A lone phenylalanine, the only aromatic residue of the site, lies among leucines and charged side chains on a largely helical face of a bacterial P-II family nitrogen regulator. The binder aimed at this face is a nanobody. All structures and effects on binding described here are computed, not measured.

Target: MKMIKVYLNVGIDEEFLRLLKSLGVDEYIKIPKAVGKLKGLEPMEDTHIWPGYFVIYEIPSDEKKVKKLVKSIREFADKYRDEGVCIIIQDIECVEERR

Starting nanobody: QVQLVESGGGLVQAGGSLRLSCAASGRTSSIIRMGWFRQAQGKEREFVATILIVIGYTYYTNSVKGRFTISRDDATNTVYLQMNSLKPEDTAIYYCAAEVAIADDDSDDGSDYDYWGQGTQVTVSS

Folding the sequences together gives this model.
């Protein structure tokens, strides 16, 4: 099982959510505001000097779906290179049974 | 299910232009990506161009960058391949392909695309 974490500039959040819906993604956690700095991107500190902030999506995916999802999310990231997108994929195990 | 019908192929001199069309019908609302592939005689089918529909992202194989443009008409569910500055090595059967959100992952050609057209011949003479 994989966790897809996507860090993106708040300015492209609506476009990313449209992509997820079109891909049939119906399970995700959205962290609507995070501040910080990632290598290769402008700082996003939500200040007058460093305006903007990150939105973070956490998308649990099975092994069969992850390939298709990541392909499209990487294309999204390439389209929005100037706004900034970071994609992290982690191996995960759900330790508790979901109800 | 989705049906794809290509058109616009033909014979053209080197340096000329052609515009291929791919009309999609059936359950077209499930289509997330459309693309063009080509197969020259005696060669394996190769990727040419793709469009991720909802965000309009396009990607091209290196040999056609700057000469070919993929585009989509949302109103008609039609994808186009504008081919400019054609070269003899562009001679091939051109196939339209579509990927849907609810995918059958079993593909015999190693492609992620779920539906394919019959192909249209493009011949570029010297």
């Amino acid at each position: 099982m994989k966790m897809i974490k996507v860090y993106l500039n708040v300015g492209i959040d609506e476009e990313f959510l449209r992509l997820l819906k079109s891909l049939g993604v119906d399970e995700y956690i959205k962290i609507p505001k995070a501040v910080g700095k990632l290598k290769g991107l402008e700082p996003m500190e939500d200040t007058h000097i460093w305006p903007g902030y990150f939105v973070i999506y956490e998308i649990p995916s099975d092994e069969k779906k992850v390939k298709k999802l990541v392909k499209s999310i990487r294309e999204f990231a390439d389209k929005y290179r100037d706004e900034g997108v970071c994609i992290i994929i982690q191996d995960i195990e759900c330790v508790e049974e979901r109800r | 299910q989705v049906q794809l019908v290509e058109s616009g192929g033909g014979l053209v001199q080197a340096g000329g232009s052609l515009r291929l069309s791919c009309a999609a019908s059936g359950r077209t609302s499930s289509i997330i990506r459309m693309g063009w592939f080509r197969q020259a005689q005696g060669k394996e089918r190769e990727f040419v161009a793709t469009i991720l529909i909802v965000i309009g992202y396009t990607y091209y194989t290196n040999s056609v960058k700057g000469r070919f443009t993929i585009s989509r008409d949302d109103a008609t569910n039609t994808v186009y391949l504008q081919m400019n500055s054609l070269k003899p090595e562009d001679t091939a059967i051109y196939y339209c392909a579509a990927e849907v959100a609810i995918a059958d992952d079993d593909s015999d050609d190693g492609s992620d695309y779920d539906y394919w057209g019959q192909g249209t011949q493009v011949t570029v003479s010297s």

Numbering runs sequentially along each chain, not by an antibody scheme. Each variant is built on the current lead, initially the starting nanobody, and edits are always to the binder.

## Positions 32, 57 and 113

What happens with I32L, Y57N and Y113F? In CDR1, I32 rests on the target's L23. In CDR2, Y57 lies against the target's E75, D78 and K79 and hydrogen-bonds to D78, while CDR3's Y113 grazes K71. The variant ranks far lower, with no reliable pose. Asparagine probably covers less helix than tyrosine, though no edit is tested alone.

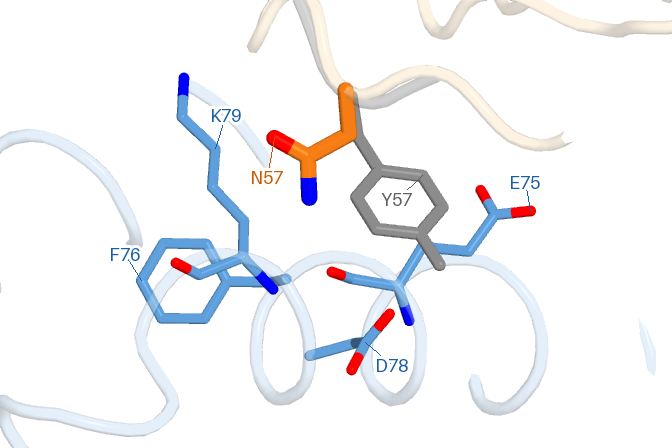
Y57N overlaid on the earlier pose near E75, D78 and K79, with the old side chain gray, the new one orange and target residues blue. Only one of the repeated predictions is pictured each time, with dashes for its possible hydrogen bonds; the discussion ignores those that don't recur across predictions.

## Positions 55, 57 and 99

How do I55L, Y57E and E99W fare? I55 meets the target's F76 and, through its backbone, bonds to K79. Y57 bonds to D78, and E99 pairs with the target's K68 and K71. Predicted binding diminishes sharply, and the binder's placement is uncertain. Likely costs are the lost salt bridges and a new acid beside E75 and D78.

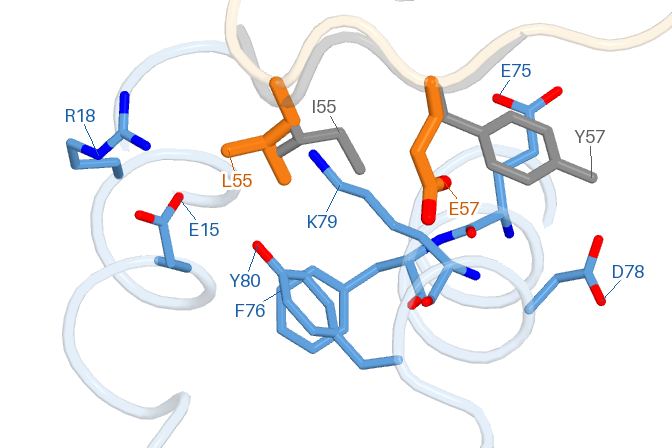
I55L and Y57E overlaid on the earlier pose near E75, F76, D78 and K79.

## Positions 57 and 114

What follows from Y57S and D114E, when Y57 spans the target's E75 to K79 and D114 only brushes K68? The pair is computed to be unfavorable. S57 hardly reaches the target. E114 gains a salt bridge to K68, and the binder's Y59 takes up contact with E75 and D78, but these apparently do not make up for the ring.

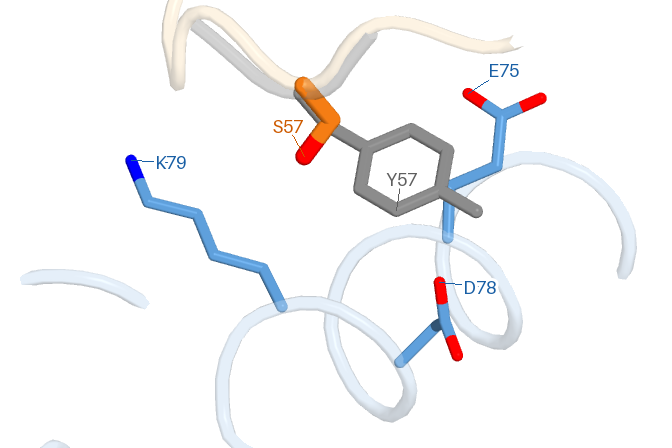
Y57S with target residues E75, D78 and K79.

## Positions 32 and 55

Do I32Q and I55Y suit the spots where isoleucines touch the target's L23 and F76? They are expected to reduce affinity greatly, and no dependable complex emerges. Glutamine may be too long and polar beside L23, or tyrosine too bulky beside F76.

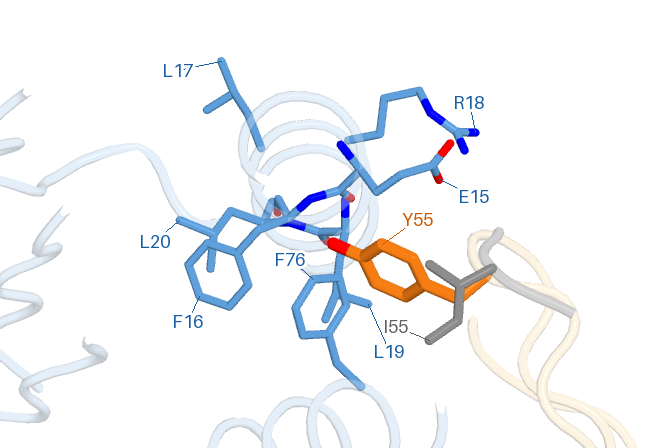
I55Y overlaid on the earlier pose near R18, L19 and F76.

## Positions 113 and 114

What of Y113P and D114S, at CDR3 positions that skim the target's K71 and K68? The variant ranks about level, and the current lead stays. Neither new residue keeps a steady contact, and the binder's D112 loses its salt bridge to K71. This edge of the interface seems to contribute little.

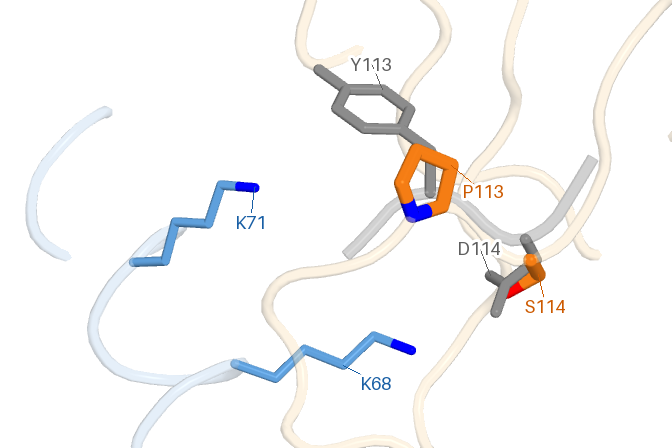
Y113P and D114S with target residues K68 and K71.

## Positions 57 and 112

How does the interface take Y57W and D112P, which replace the hydrogen bond partner of the target's D78 and a salt bridge partner of K71? The result is computed to be strongly unfavorable, without a credible pose. That bridge was just lost at no evident cost, so suspicion falls on tryptophan's bulk or proline's constraint on the loop.

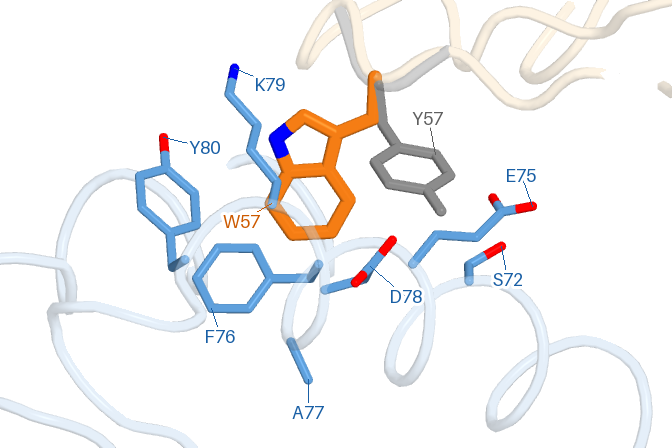
Y57W overlaid on the earlier pose near E75, D78 and K79.

## Positions 32 and 113

What comes of I32T and Y113F, with I32 against the target's L23 and Y113 at the fringe of K71? They are predicted to boost binding, and this variant becomes the current lead. T32 still touches L23, while F113 has no lasting contact. In CDR3, I102 gains a backbone-to-backbone hydrogen bond with L23, and D105 a salt bridge to K68. The smaller threonine may let CDR3 settle closer, but either edit could be responsible.

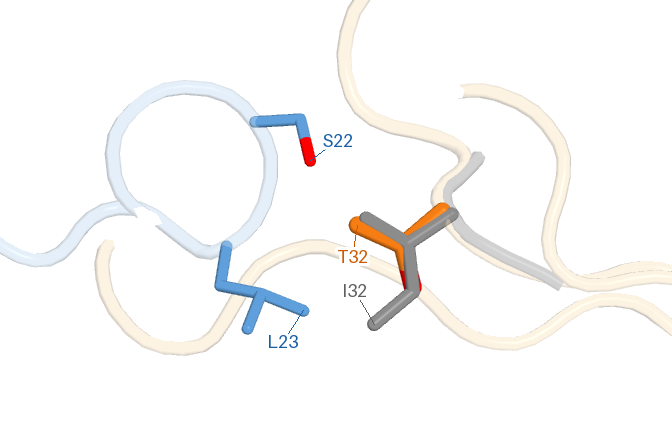
I32T with target residues S22 and L23.

## Positions 52, 57 and 114

What do L52F, Y57D and D114L do? L52 sits against the target's L19 and S72, Y57 bonds to D78, and D114 now pairs with K68. The variant ranks far lower and finds no convincing placement. Phenylalanine could crowd the helices, and aspartate would face the target's own acids.

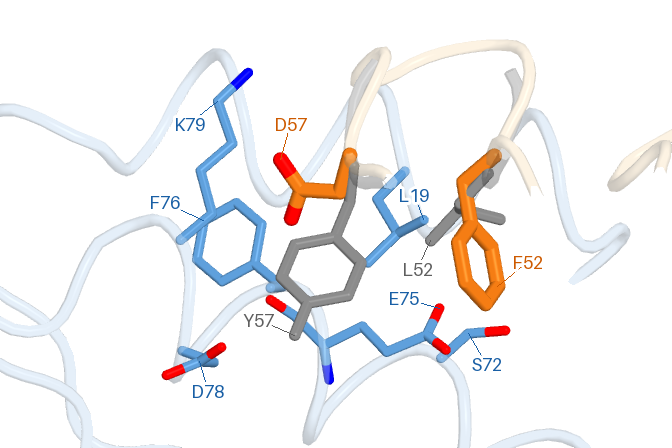
L52F and Y57D overlaid on the earlier pose near L19, S72, E75 and D78.

## Positions 103, 105 and 109

How does CDR3 respond to A103D, D105E and D109Q? A103 grazes the target's L23 and G24, D105 pairs with K68, and D109 has no steady partner. The edits are expected to enhance affinity, and all three pass into the current lead.

D103 and I102 now rest on G24, Q109 lies against the target's K64 and K65, and the binder's S107 hydrogen-bonds to K68. E105 holds no steady contact. A broader fit of the loop probably outweighs the lost salt bridge.

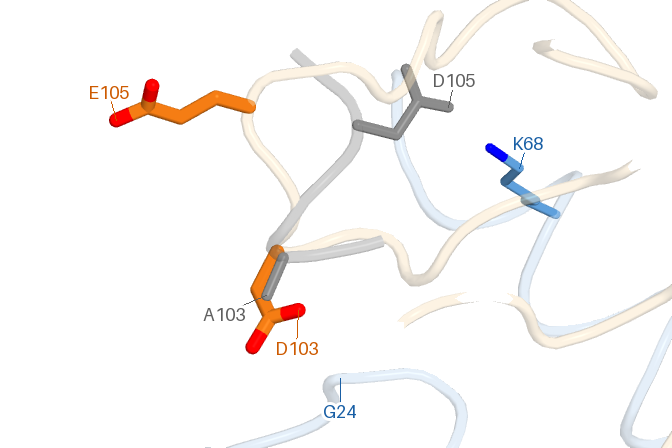
A103D and D105E with target residues G24 and K68.

## Positions 32, 33 and 102

What is the effect of T32S, R33P and I102L? T32 touches the target's L23. R33 bonds to S72 and pairs with E75, despite lying near the like-charged K71. I102 bonds to L23 and nestles among G24, K65, K68 and L69. Predicted binding drops steeply, leaving the pose unresolved. Proline cannot supply arginine's polar contacts, which is one plausible cause.

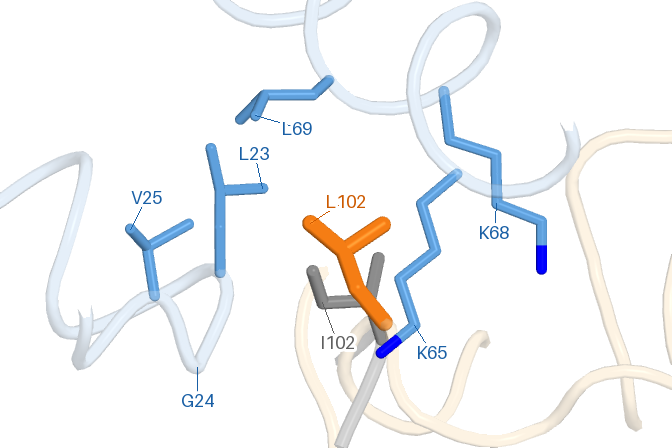
I102L with target residues L23, G24, K65, K68 and L69.

## Positions 32 and 54

Where do T32H and V54L leave the design, given that T32 meets the target's L23 and V54 meets R18, L19 and S22? It ranks far lower. H32 keeps L23, and L54 keeps R18 and S22, but both L54 and the binder's L52 lose L19. The larger side chains may hold CDR2 away from that leucine.

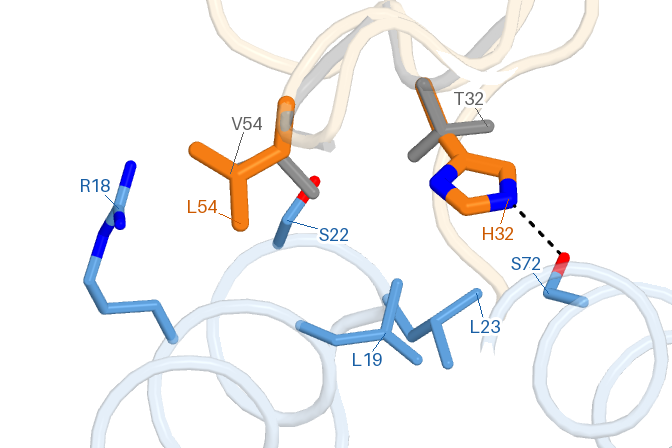
T32H and V54L with target residues R18, L19, S22 and L23.

## Positions 32, 54 and 102

And T32V, V54H and I102W, whose predecessors line the target's surface from R18 to G24, with I102 also reaching L69? They are expected to reduce affinity severely, and no trustworthy pose results. Valine is close to threonine in size, so crowding by the two new rings seems the likelier explanation.

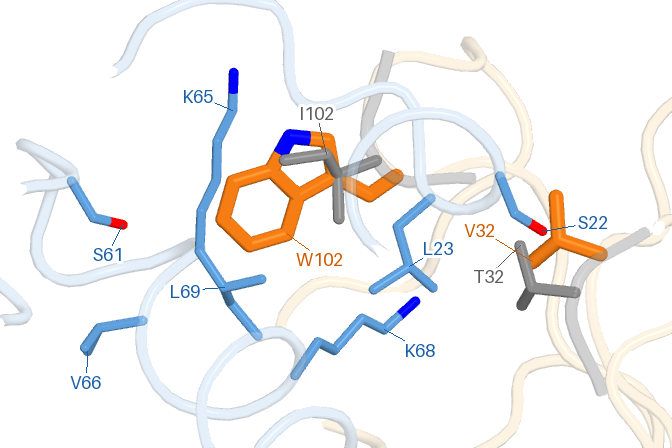
T32V and I102W with target residues L23, K65, K68 and L69.

## Positions 57 and 102

How do Y57H and I102V compare with the tyrosine at the target's D78 and the isoleucine between L23 and L69? They are predicted to diminish binding. Both new residues keep the old partners and hydrogen bonds, and the binder's I55 adds contact with L19. The contacts do not explain the decline, though smaller side chains may bury less surface.

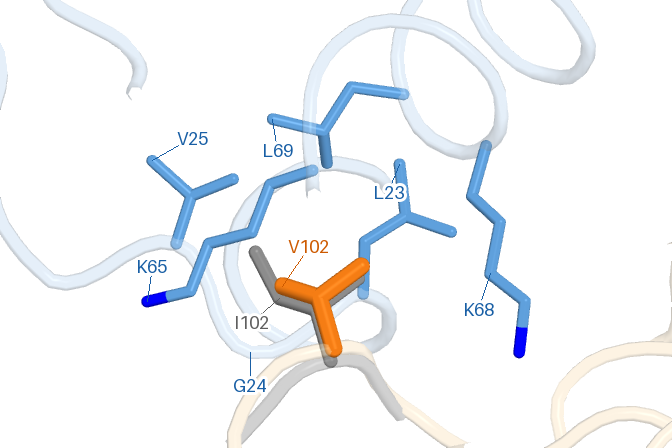
I102V with target residues L23, G24, K65, K68 and L69.

## Positions 103 and 107

What changes with D103R and S107I, where D103 rests on the target's G24 and S107 bonds to K68? The variant is computed to be unfavorable. R103 has no stable contact, and I107 touches K64 instead of bonding to K68. The binder's D104 gains a salt bridge to K65, but I102 loses G24 and Q109 loses K64. The loop appears to shift, perhaps because arginine suits these lysine-rich surroundings poorly.

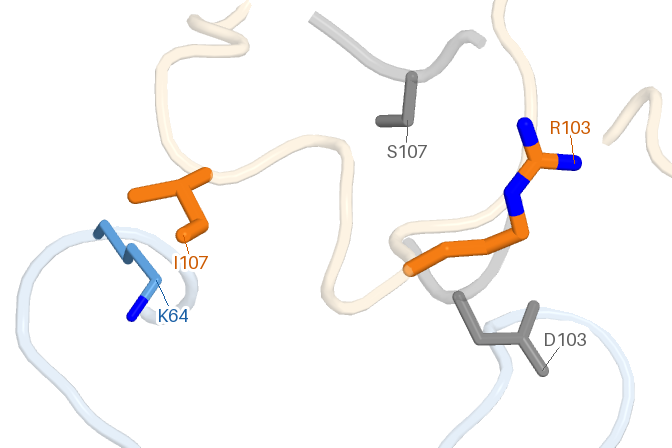
D103R and S107I near target residue K64, with the old binder overlaid on the new pose.

## Positions 52 and 111

What do L52G and S111L bring, when L52 covers the target's L19 and S72 and S111 just brushes K68? The design ranks far lower, and its position on the target is unclear. Glycine probably leaves a gap over L19 and loosens CDR2, although S111L may share the cost.

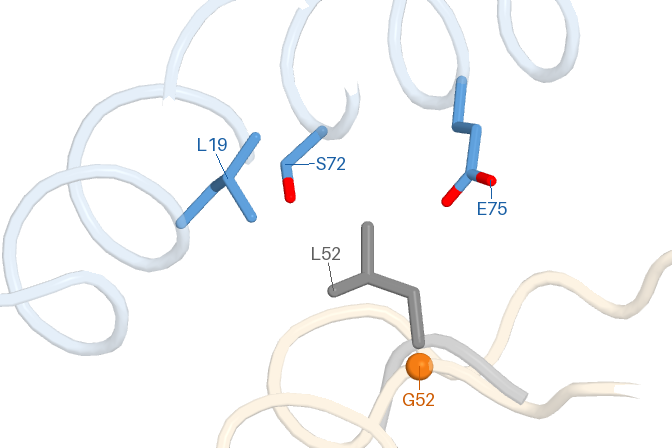
L52G overlaid on the earlier pose near L19, S72 and E75.

## Positions 33, 100 and 101

How do R33I, V100A and A101L play out? R33 engages the target's S72 and E75, V100 skims K68, and A101 sits against L23. The edits are computed to be highly unfavorable, with no settled pose. Isoleucine gives up arginine's polar bonds, and leucine may not fit where alanine did.

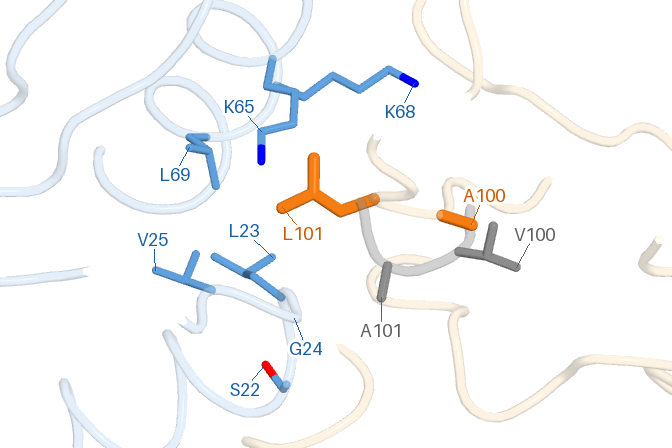
V100A and A101L with target residues L23, K68 and L69.

## Positions 55, 99 and 101

What results from I55D, E99Y and A101Y? I55 contacts the target's F76 and K79, E99 leans on K68 and pairs with K71, and A101 touches L23. Expected affinity falls a long way, and the complex cannot be placed reliably. A charge beside F76, a lost salt bridge and a bulky ring at L23 could each contribute.

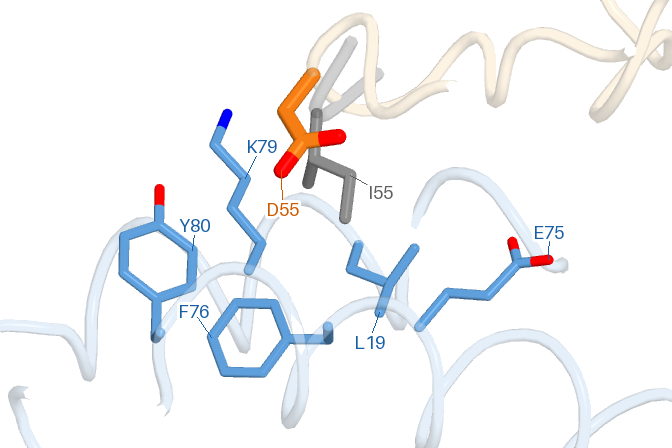
I55D overlaid on the earlier pose near L19, F76 and K79.

## What the predictions favor

The best design carries I32T, A103D, D105E, D109Q and Y113F. It ranks far higher than the start, and its predicted interface is moderately confident.

Final nanobody: QVQLVESGGGLVQAGGSLRLSCAASGRTSSITRMGWFRQAQGKEREFVATILIVIGYTYYTNSVKGRFTISRDDATNTVYLQMNSLKPEDTAIYYCAAEVAIDDEDSDQGSDFDYWGQGTQVTVSS

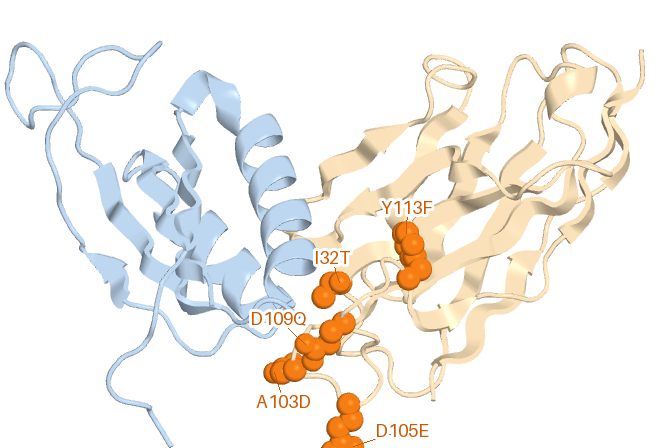
The final complex, with the target pale blue, the binder pale orange and side chains that differ from the start as orange spheres.

Because edits always came in groups, preferences at single positions are inferences. The predictions favor compact nonpolar side chains on the target's L19, L23, L69 and F76, supplied by the binder's L52, V54, I55, A101 and I102, with threonine at 32 beside L23.

For the charged helix, they favor Y57 along E75 to K79, R33 facing S72 and E75, and the acid E99 facing K71. In CDR3, they favor I102's backbone bond to L23, D103 at G24, and the polar S107 and Q109 near the lysines. Positions 113 and 114 appear more tolerant.

They argue against added bulk at the leucine patch, removing the side chain at 52, and replacing R33 or Y57. A new salt bridge at the rim does not appear to compensate for lost packing in the center.